User: The target is an SRPBCC domain-containing protein from Nocardioides, possibly just one domain of it. The site spans strands, loops and a helical stretch near the C-terminus.

Target sequence: MDVTACIYSPDGALRLEPDEFLDAALLWWPDAVAVDVRRRIPRSRRVGVRIEAPGERPFQVRLSQDGTELVTDGDHVQQIWFAIWARSRVPYDAPGRLVLVTADASEAALLTPGMTPREVWAAWRGQSEEWQRFARGWLAGTLAG

Starting 64-residue minibinder: SPEKEEEILLKILEDYQEAFKETREFFEKNGVSDEDVFETEKEFLEILKILFALIEKALKKMNQ

Advisor: All structures and binding outcomes here are computed predictions, not assay results. Substituted residues belong to the two-helix binder, and their contact partners to the target. Each variant is built on, and compared with, the running best.

User: Glu35 pairs with target Gln60 and Arg62, Glu39 with Arg46 and Arg62, and Lys49 contacts Tyr8 and Glu69. Evaluate Glu35Asp/Glu39Arg/Lys49Ile: better, worse or equivalent?

Advisor: A much worse predicted binder, with no reliable placement. Arg39 may repel the target's arginines, though any of the substitutions could contribute.

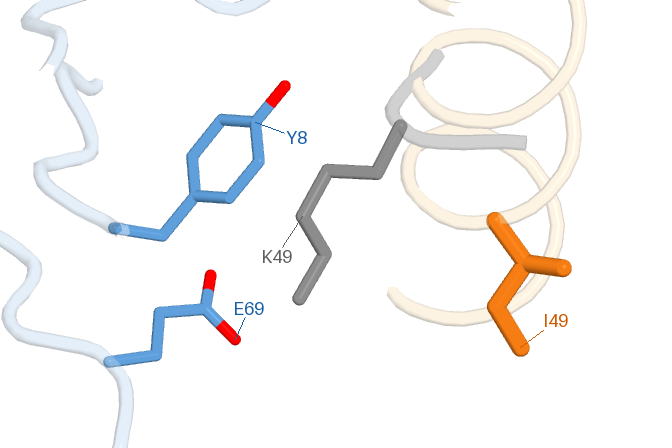
Lys49Ile (old side chain gray, new orange) near target Tyr8 and Glu69 (blue), overlaid on the earlier pose. Throughout, dashed lines are the polar contacts of just the one model drawn; only those that persist from model to model count as bonds in the text.

User: Leu45 rests against target Cys6 and Ala103; Glu46 sits near like-charged Glu69. Would you keep Leu45Ala/Glu46Phe?

Advisor: Either way; predicted binding hardly shifts, and the starting design stays. Ala45 retains only Cys6, Phe46 grazes Glu69, and binder Lys49 loses its salt bridge. Relieved repulsion may offset lost contacts.

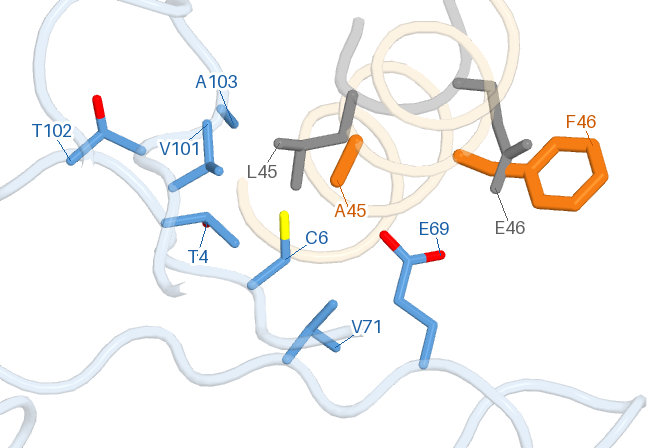
Leu45Ala/Glu46Phe near target Cys6, Glu69 and Ala103.

User: Lys49 meets target Tyr8 and salt-bridges Glu69; Ile55 brushes Leu139, and Leu59 leans on it. Does Lys49Leu/Ile55Met/Leu59Met strengthen binding?

Advisor: Yes, predicted binding strengthens, making this the running best. Leu49 lies against Tyr8 and Glu69, binder Glu46 no longer crowds Glu69, and neither methionine holds a steady contact. Nonpolar packing at 49 may help, but its effect isn't isolated.

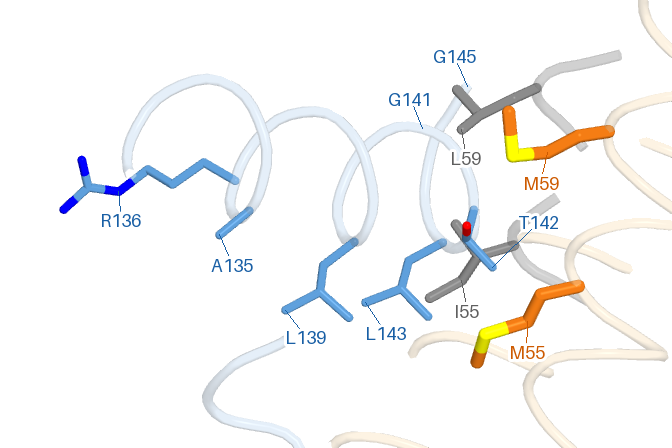
Ile55Met/Leu59Met near target Leu139 and Leu143.

User: Tyr16 hydrogen-bonds to target Ala103's backbone and touches Ala105; Arg24 now contacts Val3. How does Tyr16Gly/Arg24Phe compare?

Advisor: Predicted binding is far worse, with no dependable pose. Glycine removes the tyrosine's contacts and may loosen the helix.

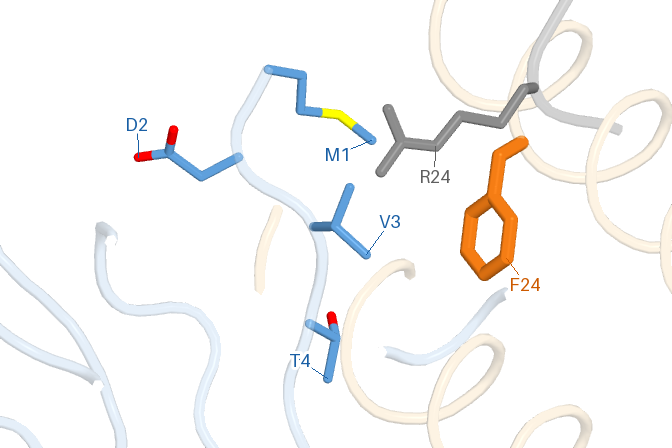
Arg24Phe near target Met1 and Val3.

User: Glu28 has no lasting contact, Glu35 pairs with target Gln60 and Arg62, and Phe38 nestles among Thr4, Gln60, Arg62, Val71, Thr72 and Asp73. Keep or drop Glu28Leu/Glu35Gln/Phe38His?

Advisor: Drop it; predicted binding suffers badly and placement is uncertain. Glutamine cannot form the salt bridge, and polar histidine probably suits that pocket less well.

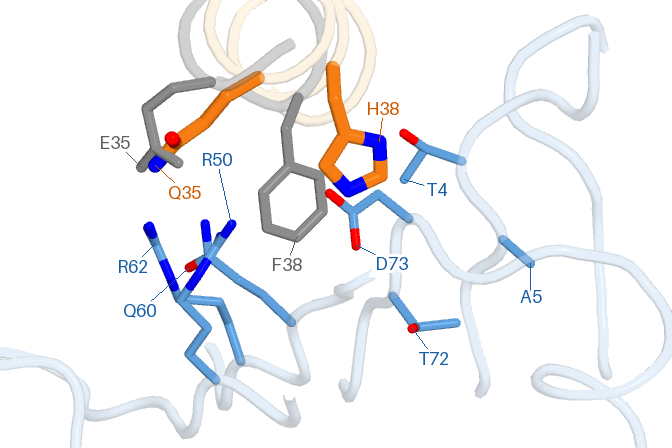
Phe38His/Glu35Gln near target Thr4, Gln60 and Arg62, overlaid on the earlier pose.

User: Arg24 touches target Val3, Glu39 pairs with Arg62, and Leu45 contacts Thr4, Cys6 and Ala103. Does Arg24Trp/Glu39Asp/Leu45Trp improve binding?

Advisor: No, it is predicted to be much weaker, without a trustworthy pose. Tryptophan may overfill position 45, and aspartate has less reach.

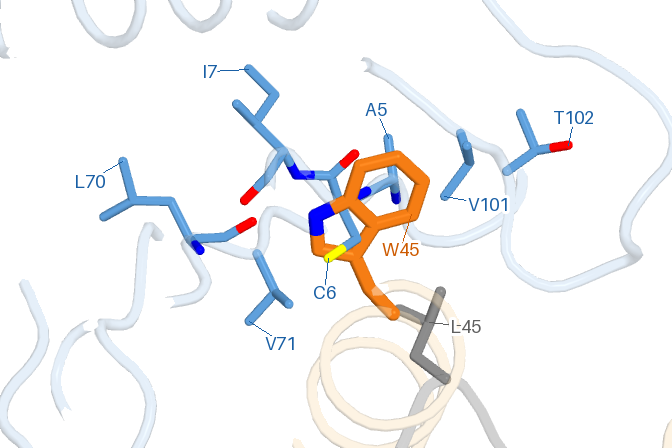
Leu45Trp near target Cys6 and Val101, overlaid on the earlier pose.

User: Arg24 contacts target Val3, and Leu48 contacts Ala105. Is Arg24Gln/Leu48Arg better, worse or equivalent?

Advisor: Far worse in the prediction, with no convincing placement. Burying a charge at 48 could be costly.

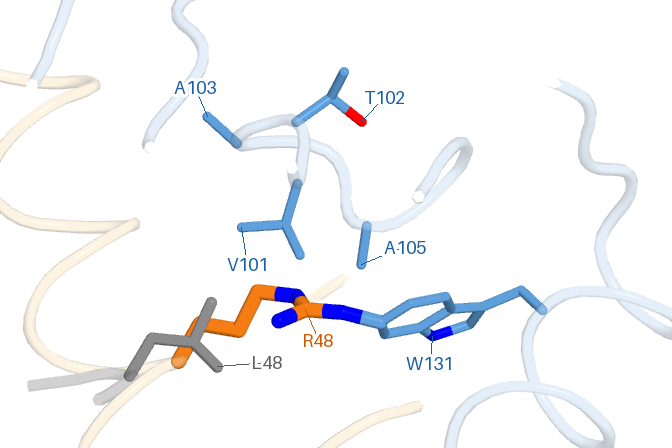
Leu48Arg near target Val101, Ala105 and Trp131.

User: Phe20 covers target Val3, Ala103 and Asp104; Glu41 hydrogen-bonds to Thr4's backbone and side chain. Would you keep Phe20Gln/Glu41Leu?

Advisor: Drop it; modelled binding falls sharply and no clear pose emerges. Losing both aromatic packing and hydrogen bonds is a plausible cause.

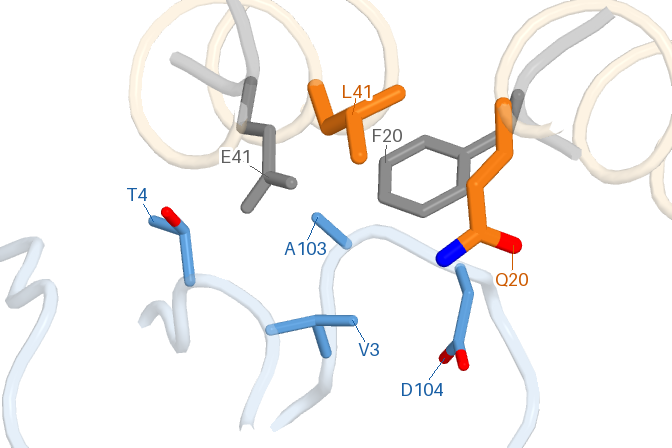
Phe20Gln/Glu41Leu near target Val3, Thr4 and Ala103, overlaid on the earlier pose.

User: Glu6 now lacks a steady partner, while Glu41 holds target Thr4. Does Glu6Leu/Glu41Arg strengthen binding?

Advisor: No, predicted binding is far weaker and the pose unresolved. Suspicion falls on arginine, which cannot accept hydrogen bonds as glutamate does.

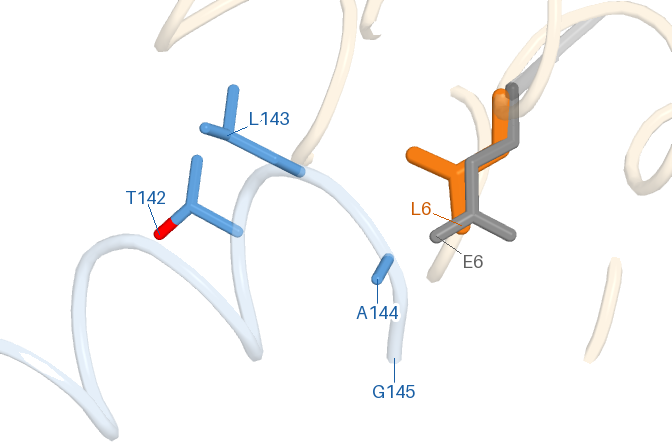
Glu6Leu near target Leu143 and Ala144, overlaid on the earlier pose.

User: Glu39 pairs with target Arg62, Glu41 with Thr4, and Leu48 touches Ala105. How do you rate Glu39Val/Glu41Arg/Leu48Val?

Advisor: A much worse predicted binder, lacking a credible pose. Both acids disappear, and valine is a poor helix former, so several causes are possible.

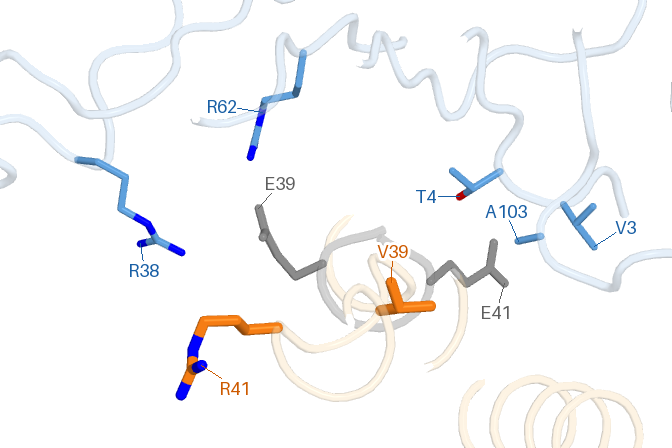
Glu41Arg/Glu39Val near target Thr4 and Arg62, overlaid on the earlier pose.

User: Glu35 and Glu39 salt-bridge target Arg62; Lys42 sits near that arginine and against Val71. Keep or drop Glu35Arg/Glu39Ala/Lys42Arg?

Advisor: Drop it; computed binding suffers greatly, with no settled placement. Positive charge replacing acids probably repels this arginine-rich patch.

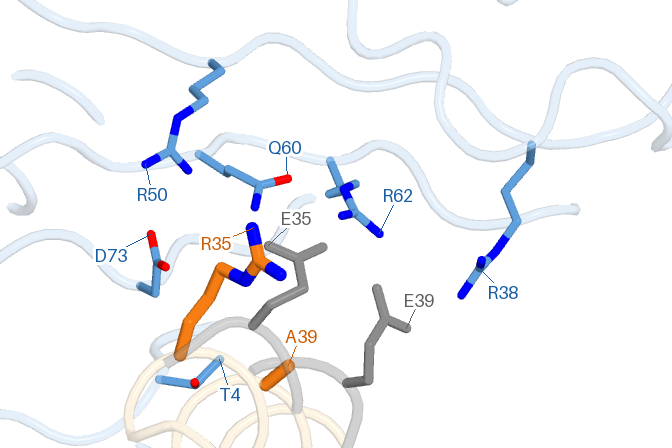
Glu35Arg/Glu39Ala near target Gln60 and Arg62, overlaid on the earlier pose.

User: Leu13 grazes target Ala105, Leu48 rests on it, and Arg24 touches Val3. Does Leu13Trp/Arg24Phe/Leu48Phe bind more strongly?

Advisor: No, predicted binding weakens greatly and the pose is unreliable. The added rings may crowd the interface.

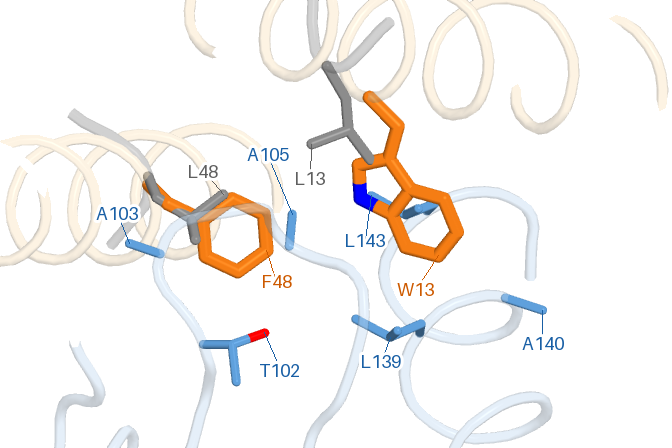
Leu13Trp/Leu48Phe near target Ala105 and Leu139, overlaid on the earlier pose.

User: Lys42 contacts target Val71 near Arg62; Phe52 lies against Val101, Trp138 and Leu139. Evaluate Lys42Ile/Phe52Leu.

Advisor: A better predicted binder, and the new running best. Ile42 packs against Arg46 and Val71, while Leu52 only skims its neighbours. Binder Asp34 gains a salt bridge to target Arg57, Val37 reaches Met1, and Met55 meets Leu139. Removing a positive charge near arginines plausibly helps, though Leu52 may share the credit.

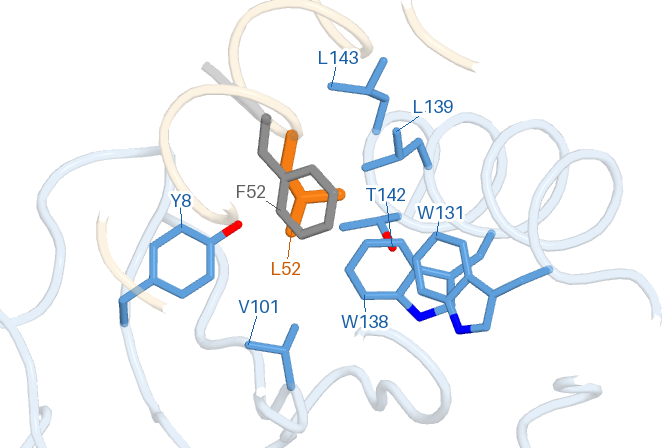
Phe52Leu near target Val101, Trp138 and Leu139.

User: Arg24 now hydrogen-bonds to target Met1's backbone, Glu41 holds Thr4, and Ile42 contacts Arg46 and Val71. Would you keep Arg24Tyr/Glu41Ile/Ile42Asn?

Advisor: Drop it; predicted binding falls steeply, leaving no firm pose. Lost hydrogen bonds and poorer nonpolar packing could both matter.

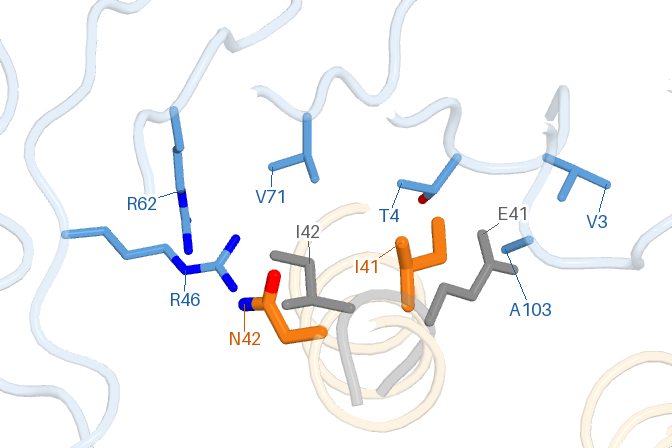
Glu41Ile/Ile42Asn near target Thr4, Arg46 and Val71, overlaid on the earlier pose.

User: Tyr16 hydrogen-bonds to target Ala103, and Glu41 to Thr4. Does Tyr16Met/Glu41Tyr strengthen binding?

Advisor: No, predicted binding gets weaker, though a pose survives. Met16 makes no steady contact, and Tyr41 touches Thr4 without hydrogen bonding. Binder Arg24, Val37 and Met55 lose contacts too, suggesting those hydrogen bonds help seat the helices.

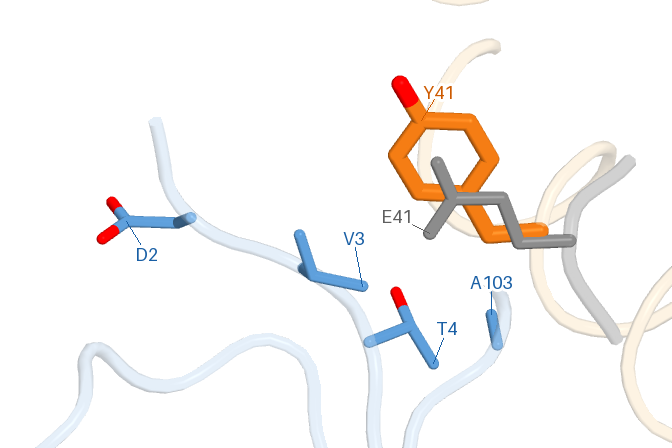
Glu41Tyr near target Val3 and Thr4.

User: Arg24 bonds to target Met1, Leu48 touches Ala105, and Leu49 contacts Tyr8 and Glu69. Is Arg24Phe/Leu48Phe/Leu49Asn better, worse or equivalent?

Advisor: A far worse predicted binder. Phe48 adds Val101 and Trp131 contacts and Asn49 hydrogen-bonds to Glu69, but Phe24 has no steady partner. Binder Asp34 and Val37 lose theirs, and Leu45 leaves Thr4. Weaker anchoring around the target's N-terminus may outweigh the gains.

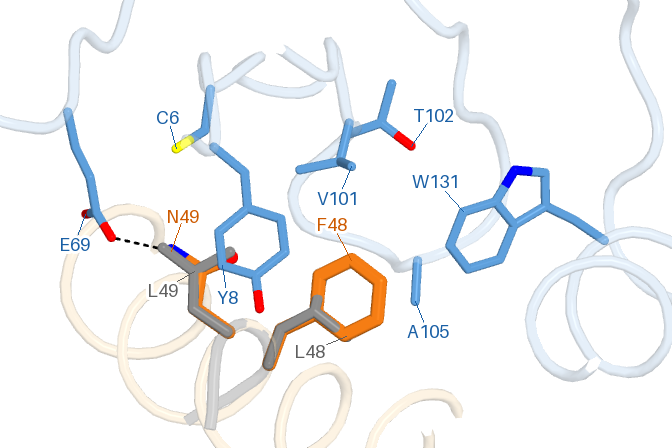
Leu49Asn/Leu48Phe near target Tyr8, Glu69 and Trp131.

User: Which design is best overall?

Advisor: The one carrying Lys42Ile/Lys49Leu/Phe52Leu/Ile55Met/Leu59Met, predicted to bind far better than the start, with a confidently modelled interface.

Final sequence: SPEKEEEILLKILEDYQEAFKETREFFEKNGVSDEDVFETEIEFLEILLILLALMEKAMKKMNQ

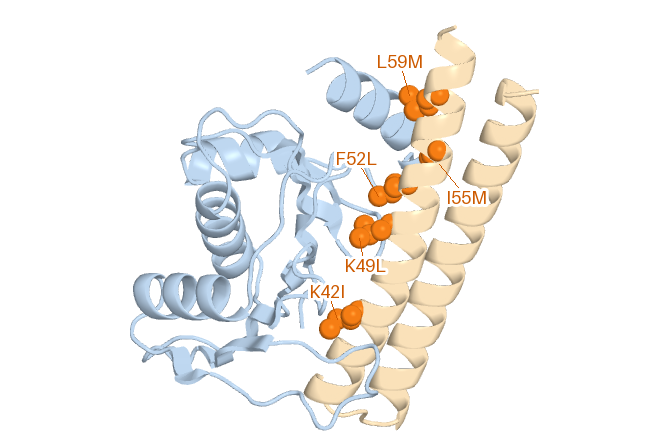
The final complex, target pale blue and binder pale orange, with side chains changed from the start as orange spheres.

User: What does this target want from a binder?

Advisor: The predictions favor acids at binder 34, 35 and 39, facing target Arg57, Arg62 and Arg40, and an aromatic Phe38 against the strands. Hydrogen bonds run from binder Glu41 to target Thr4, Arg24 to Met1 and Tyr16 to Ala103, with binder Phe20 packing alongside.

They also favor medium-sized nonpolar side chains at binder 42, 45, 48 and 49, although alanine at 45 is tolerated alongside Phe46. In the final model, binder Met55 and Met59 cover target Leu139.

They disfavor positive charge facing the arginine patch, replacing the hydrogen-bonding residues, and extra bulk at 45 or 48. Every variant combines substitutions, so these single-position preferences remain inferences.